# Substitutions in a nanobody against the endodeoxyribonuclease RusA

A surface that mixes greasy and polar groups poses a chemical problem: a binder gains by covering the hydrocarbon, but pays for every polar group it takes out of water without supplying a partner. The site considered here, on RusA from an unclassified member of the Caudoviricetes, was such a surface. Its helices and loops placed aliphatic and aromatic side chains beside amides and charges.

Target sequence: MKVVIEIPDAHPLLSINRLMSEHWRTRQKSSKYWRKAGFESVKDLAPLEPPVTCDVYIYRPRAGRYDPGNYYPTAKAIIDGMVDAGILPDDSFEYLDGAHLHHGGIDRENPRLEIFFSLYERKK

Starting nanobody (VHH): DVQLVESGGGLVQPGGSLRLSCAASESTRPFYLMAWYRQGPGEQRELVAVIFSNGITKYADSVKGRFTISRDNAKNMVYLLMSNLRPEDTAVYYCNRDFGEPWGQGTQVTVSS

In silico complex, binder last:
């Protein structure tokens, strides 16, 4: 399953750096936005058959050095919203492997997250 | 389902050191990161340090160079070594897994002469 969530100018990705430097109220507003985005993205879809792997690809508007993992707070909020919508019973390891963050590419005109859920086989 | 138990807090003089510990009840669940937060009197909880599963660490500017986050994978423990402590470091310290819920009770650190 593939889900696409746009990254609007008004709501930049929530990063570890932002969590450490910004006022908590600003961080809470950002987290709430991404949780709602996660909910809206899957609210009309049938539940997944767990366990699944979640991979998140980040398409940024501008080039620059970064660690994709720095945006885990965004992915966590989105997944919480998807769980709120019933896509999975919860985000525990029994049901979900991930989110795993990746650099997707550069796209100035359509910055976005591409989120993939795929079949997971438990590792021995 | 993960319970986190913080310990190692106490009363210490300015310039002193403490090591906080965080024990997780579920040792086999993969994690992406572990974090330490603190909440001072009348303040909001703030992020102090993180350690990713690959060992990369990040720190708030207010503690950089004085605090060290580390992990013992064999014991499923996360530590916060605090050195050169200041009165403004006085807070309840909480550990957190993957920015999730729930929060533990925390451990009180008081820096006072």
């Amino acid at each position: 399953m593939k889900v696409v969530i746009e990254i609007p100018d008004a709501h930049p990705l929530l990063s570890i750096n932002r969590l450490m430097s910004e006022h908590w109220r600003t961080r809470q507003k950002s987290s709430k936005y991404w949780r709602k985005a996660g909910f809206e993205s899957v609210k009309d879809l049938a539940p997944l058959e767990p366990p699944v792997t979640c991979d998140v690809y980040i398409y940024r508007p501008r080039a620059g050095r970064y660690d994709p993992g720095n945006y885990y707070p965004t992915a966590k909020a989105i997944i919480d919203g998807m769980v709120d919508a019933g896509i999975l019973p919860d985000d525990s390891f029994e049901y979900l492997d991930g989110a795993h963050l990746h650099h997707g590419g550069i796209d100035r005109e359509n910055p976005r997250l591409e989120i993939f859920f795929s079949l997971y086989e438990r590792k021995k | 389902d993960v319970q986190l138990v913080e310990s190692g807090g106490g009363l210490v003089q300015p310039g002193g050191s403490l090591r906080l510990s965080c024990a997780a009840s579920e040792s086999t669940r993969p994690f992406y990161l572990m974090a330490w937060y603190r909440q001072g009197p009348g303040e909001q909880r703030e992020l102090v340090a993180v350690i990713f599963s690959n060992g990369i660490t990040k720190y708030a500017d207010s503690v950089k160079g004085r605090f060290t986050i580390s992990r013992d994978n064999a014991k499923n423990m996360v530590y916060l070594l605090m050195s050169n402590l200041r009165p403004e470091d006085t807070a309840v310290y909480y550990c957190n897994r993957d920015f999730g819920e729930p929060w533990g009770q925390g451990t009180q650190v008081t820096v006072s002469s």

All structures and outcomes here were computed, and no binding was measured. Residues are numbered sequentially along each chain, without an antibody numbering scheme. Each mutant was compared with the parent, meaning the best design up to that point.

In the starting model, the binder's CDR1 met target F93 through R29 and P30, and target G69 and Y72 through Y32. Binder L47, V50 and K58 lay over the helical patch formed by target I16, L19 and M20, while binder F52 rested on target G69. From CDR3, F99 reached target I16, L19, Y72 and P73.

## Y32F

Y32F, in CDR1, ranked lower than the parent. The tyrosine had lain against target G69 and Y72, whereas the mutant could not be placed reliably on the target. Phenylalanine keeps the ring and lacks only the hydroxyl, so that group may have mattered, although the parent showed no hydrogen bond from it.

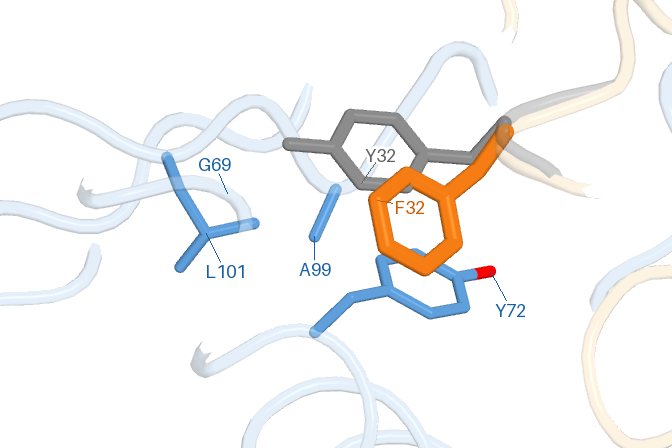
Y32F laid onto the parent's pose near target G69, Y72, A99 and L101, with the old side chain gray, the new one orange and target residues blue. These views use one predicted model apiece and draw its polar contacts as dashes; only those that persist from model to model count as bonds in the text.

## F52K

With F52K in CDR2, predicted affinity was essentially unchanged. The phenylalanine had covered target G69; the lysine instead formed a salt bridge with target D67 and a hydrogen bond to target N70. Charged groups give up favorable hydration when they pair, so the new bonds may only have repaid that cost and the lost ring contact.

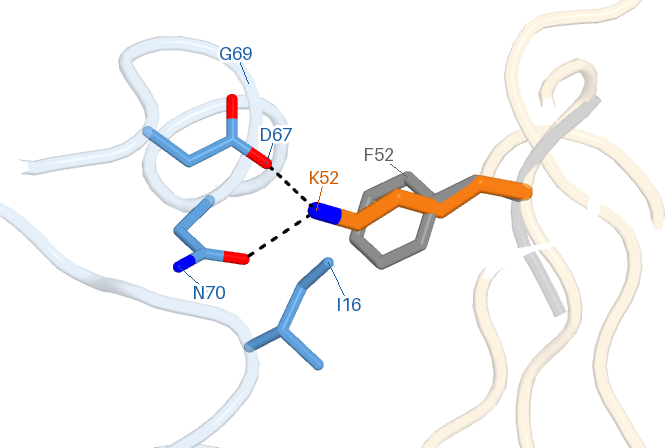
F52K beside target I16, D67, G69 and N70.

## L33Y

Predicted affinity fell with L33Y. This CDR1 leucine had only grazed target I16 and Y72, and the tyrosine mutant yielded no dependable binding geometry. A light contact need not mean spare room, and the larger, rigid ring may have crowded its surroundings.

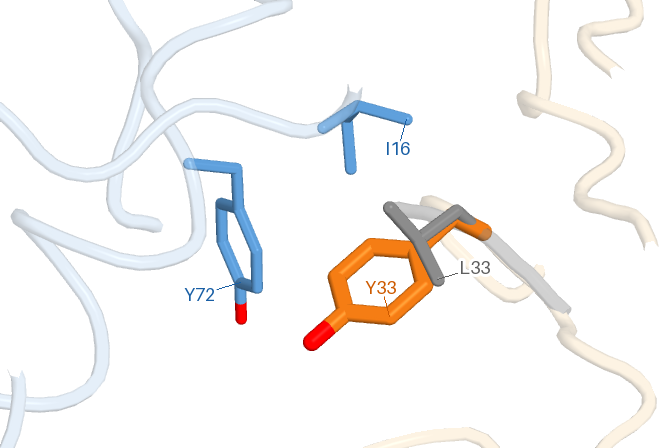
L33Y laid onto the parent's pose, with target I16 and Y72.

## P30W

The CDR1 mutant P30W ranked about level with the parent. Tryptophan kept the proline's contact with target F93 and extended to target R122, while binder A60 came against target M20. An indole offers a broad face to aromatic and arginine side chains, but the extra coverage brought no evident benefit.

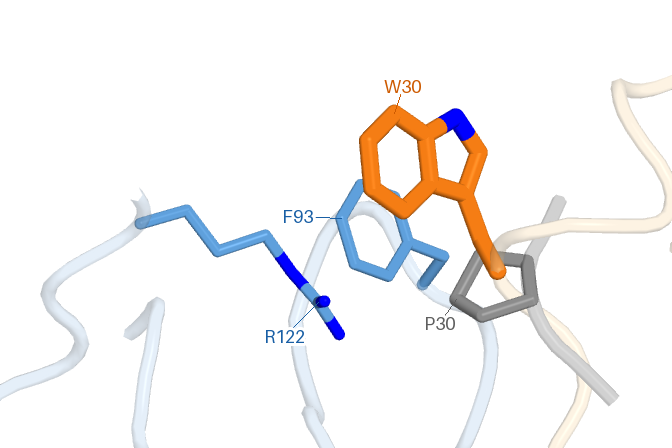
P30W with target F93 and R122.

## D98H

D98H, in CDR3, left predicted affinity about where it was. The aspartate had touched target Y72, whereas histidine leaned on target K76 and hydrogen-bonded to it and to target D91. Binder R29 gained contact and a salt bridge with target D97. However, binder V50 and K58 lost target M20, and binder D1 approached the like charge of target D90. These gains and losses plausibly cancelled.

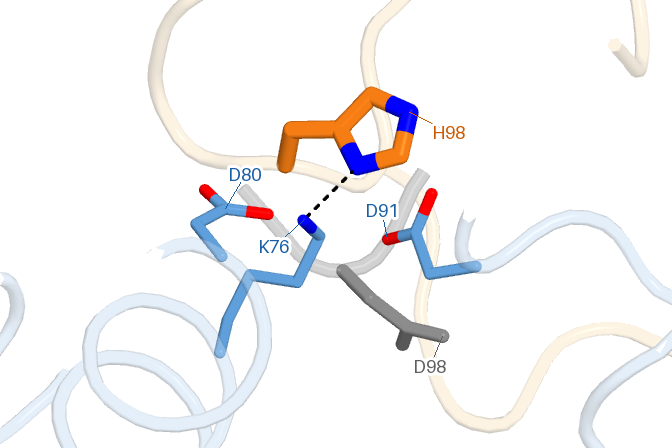
D98H with target K76, D80 and D91, the old binder laid onto the new pose.

## R29Y

Ranking hardly moved with R29Y. Like the arginine, the tyrosine lay against target F93, and it also reached target R122. Both side chains end in flat groups that can lie on a ring, which may explain why this CDR1 position accepted either.

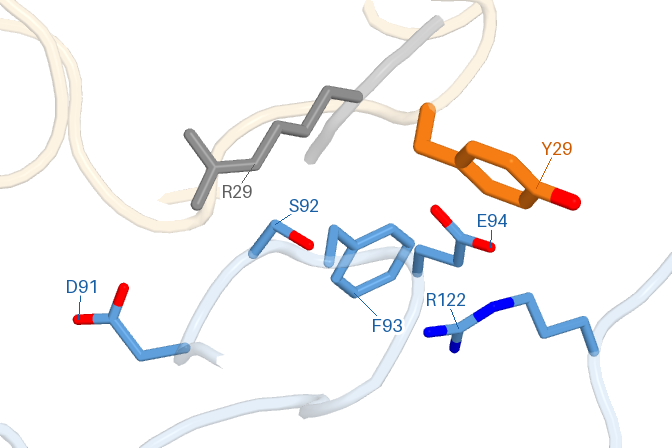
R29Y near target D91, S92, F93, E94 and R122.

## F99V

F99V lowered predicted affinity. The CDR3 phenylalanine had spanned target I16, L19, Y72 and P73, joining two helical parts of the site, and with valine no convincing complex emerged. Valine is hydrophobic too, but it was probably too short to fill the same space.

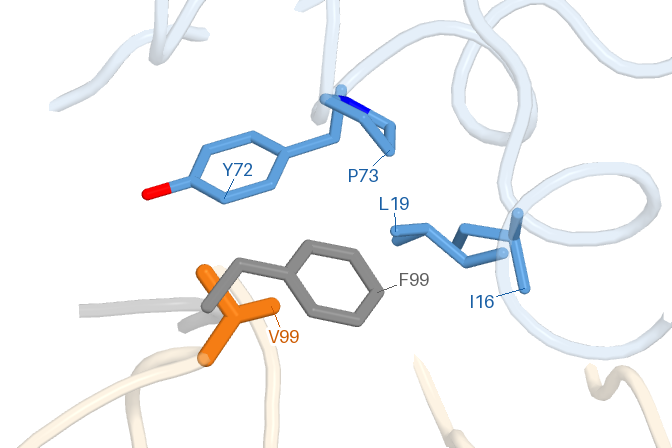
F99V with target I16, L19, Y72 and P73.

## Y32E

The Y32E mutant ranked below the parent. The ring that had covered target G69 and Y72 was gone, and the binder's placement became uncertain. A carboxylate is costly to bury against glycine and an aromatic ring, so it was probably a poor substitute for tyrosine's uncharged surface.

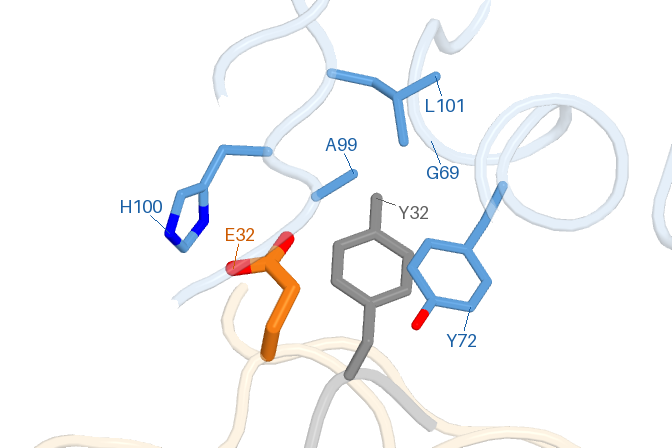
Y32E near target G69, Y72, A99, H100 and L101.

## K58Y

Predicted affinity rose with K58Y, and this mutant became the parent. The CDR2 lysine had touched target I16 and M20; tyrosine kept both and extended to target N17 and N70. Elsewhere, binder Y32 gained contact with target L101 and binder D98 lost target Y72. Tyrosine seemed well matched to this mixed patch, offering a ring to the nonpolar side chains and a polar tip to their surroundings.

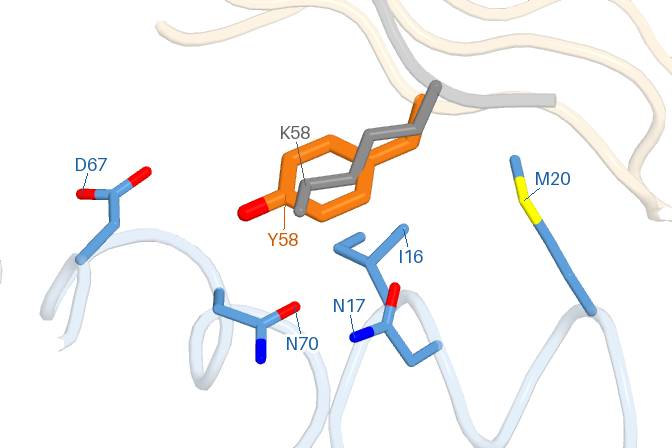
K58Y with target I16, N17, M20, D67 and N70.

## Y32F in the K58Y parent

In the new background, Y32F ranked lower. Tyrosine had contacted target G69, Y72 and L101, but the mutant bound in a different modelled orientation, with phenylalanine against target P73 and K76. Removing the hydroxyl had now hurt in two backgrounds, suggesting that it helped to set the binder's position.

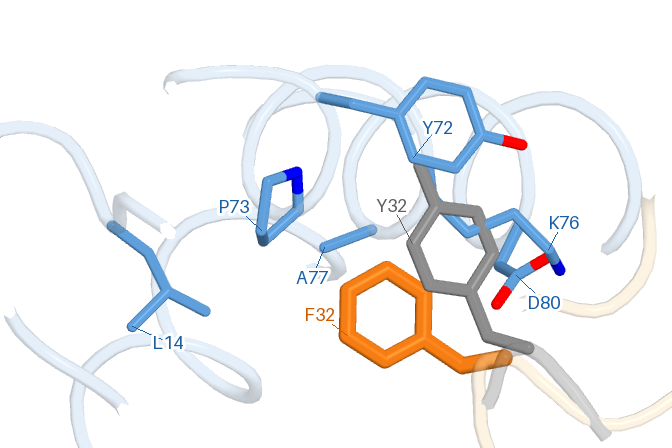
Y32F near target L14, Y72, P73, K76, A77 and D80, the old binder laid onto the new pose.

## Y58A

Y58A brought a fall in predicted affinity. Tyrosine had covered target I16, N17, M20 and N70, and the alanine mutant had no well-defined placement. A methyl group could hardly span that patch, which supported the inference that the side chain at 58 helped hold the interface together.

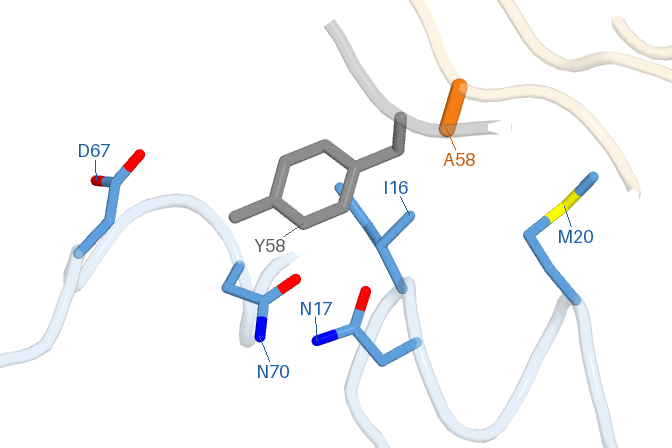
Y58A with target I16, N17, M20, D67 and N70.

## F52L

F52L ranked far higher and was carried forward, giving a parent with K58Y+F52L. In the preceding design, phenylalanine had touched target I16 and G69. Leucine kept only G69, while binder I56 gained contact with target D67. A smaller nonpolar side chain may have let CDR2 settle more comfortably, although the contacts alone did not explain so large a gain.

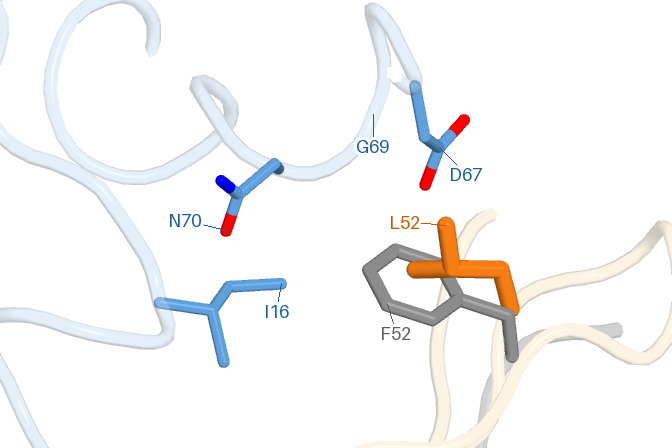
F52L beside target I16, D67, G69 and N70.

## L52N

With L52N, predicted affinity dropped. Asparagine replaced leucine's contact with target G69 by a hydrogen bond to target D67. The two side chains are similar in size, so compactness alone was evidently insufficient. As with lysine earlier, a polar bond to D67 brought no advantage, perhaps because it came at the expense of nonpolar cover over G69.

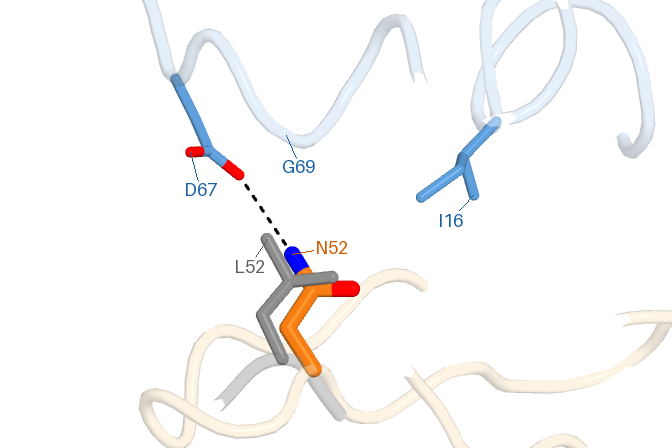
L52N with target I16, D67 and G69.

## L33I

L33I made no appreciable difference to the ranking, and leucine was retained. Both isomers lay against target Y72. In the mutant, binder Y32 also hydrogen-bonded to target D97 and the backbone of target G98, and touched G98, hinting at possible partners for its hydroxyl. Together with L33Y, this suggested that position 33 tolerated a change in branching better than a bulky ring.

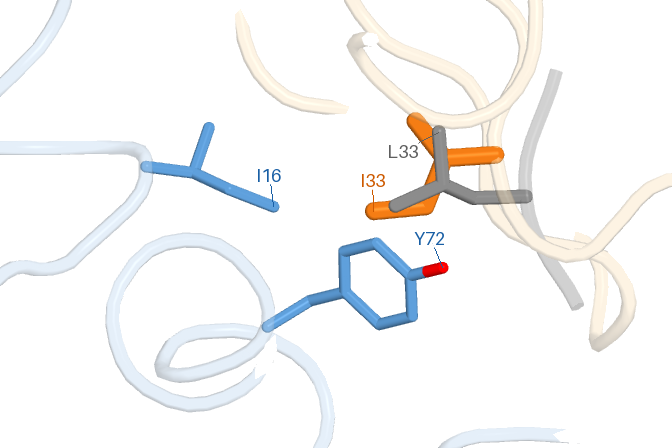
L33I with target I16 and Y72.

## R97A

The CDR3 substitution R97A was neutral for predicted affinity. The binder's arginine had merely brushed target F93, and alanine made no persistent contact with the target. Losing a long, charged side chain without penalty implied that it had contributed little.

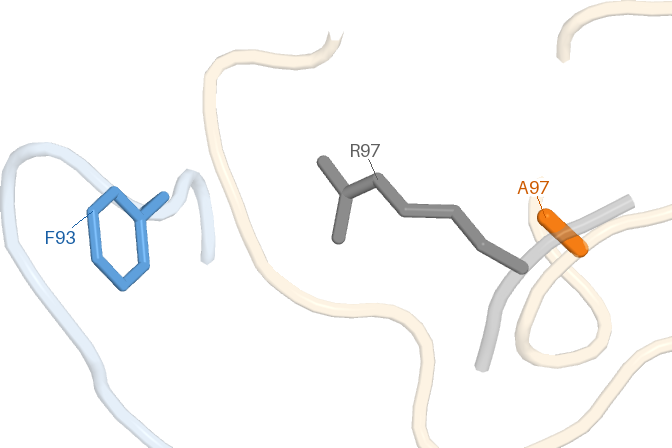
R97A near target F93.

## R29K

R29K ranked alongside the parent. Arginine had rested on target F93 and hydrogen-bonded to its backbone; lysine kept the contact but lost the bond. Since tyrosine had also been tolerated, position 29 seemed to need neither that bond nor a positive charge.

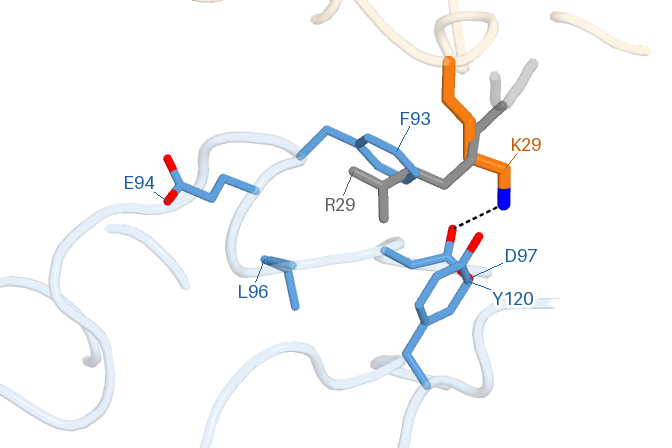
R29K near target F93, E94, L96, D97 and Y120.

## Y58I

Predicted affinity fell sharply with Y58I. In this parent, the tyrosine covered target I16, N17, M20 and N70 and also hydrogen-bonded to target D67. Isoleucine retained only I16 and M20, and binder I56 lost its contact with D67 too. Covering the greasy part of the patch was apparently not enough without reaching its polar edge.

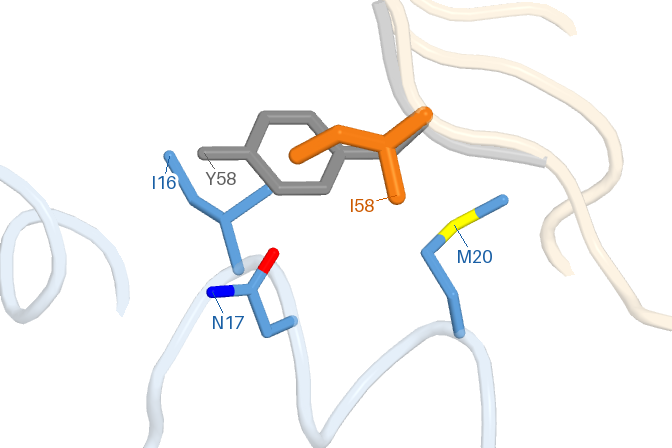
Y58I with target I16, N17 and M20, the old binder laid onto the new pose.

## Y58H

Y58H ranked lower than the parent. Histidine stayed against target I16 and M20 and hydrogen-bonded to target N17, but lacked tyrosine's contact with target N70 and its bond to target D67. A polar ring may have recovered part of tyrosine's role while being too short to span the patch.

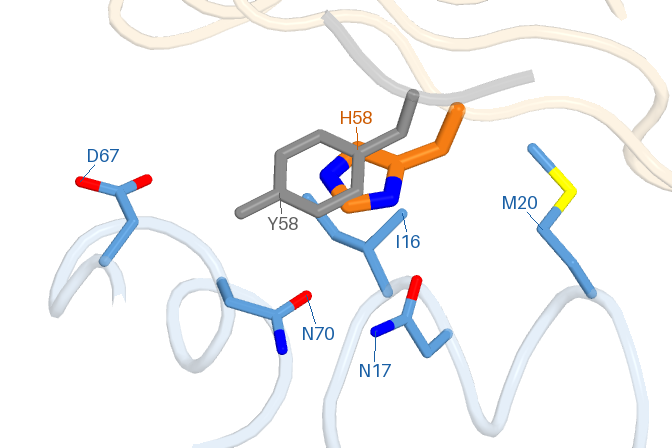
Y58H with target I16, N17, M20, D67 and N70.

## The final design

The best design overall was K58Y+F52L. It ranked far higher than the starting nanobody, and its interface was predicted with moderate confidence.

Final sequence: DVQLVESGGGLVQPGGSLRLSCAASESTRPFYLMAWYRQGPGEQRELVAVILSNGITYYADSVKGRFTISRDNAKNMVYLLMSNLRPEDTAVYYCNRDFGEPWGQGTQVTVSS

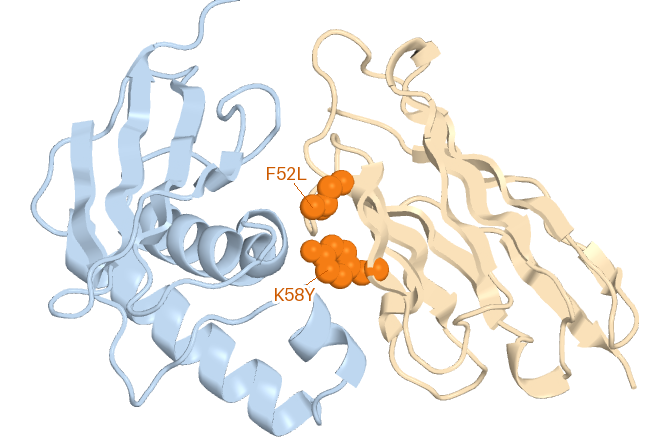
The whole final complex, with the target pale blue, the binder pale orange and the side chains that differ from the start as orange spheres.

## What the predictions favored at this site

The predictions favored an interface carried by binder positions 32, 52, 58 and 99. Position 58 did best with tyrosine, which covered target I16 and M20 while reaching N17, N70 and D67. Position 52 favored leucine, a compact nonpolar side chain, over target G69. Position 32 preferred tyrosine, hydroxyl included, against target G69, Y72, H100 and L101, and position 99 preferred phenylalanine's bulk among target I16, L19, Y72 and P73. Binder L47 and V50 also covered the nonpolar helical patch, but were never varied.

The substitutions to avoid, by prediction, were alanine, isoleucine or histidine at 58, asparagine in place of leucine at 52, phenylalanine or glutamate at 32, valine at 99, and tyrosine at 33, where leucine or isoleucine served equally well. Positions 29, 30, 97 and 98 tolerated the changes tried, and added contacts there brought no predicted gain. Overall, the models favored well-fitted nonpolar cover over target I16, L19, M20, G69 and Y72, with polar groups added where they did not sacrifice that cover.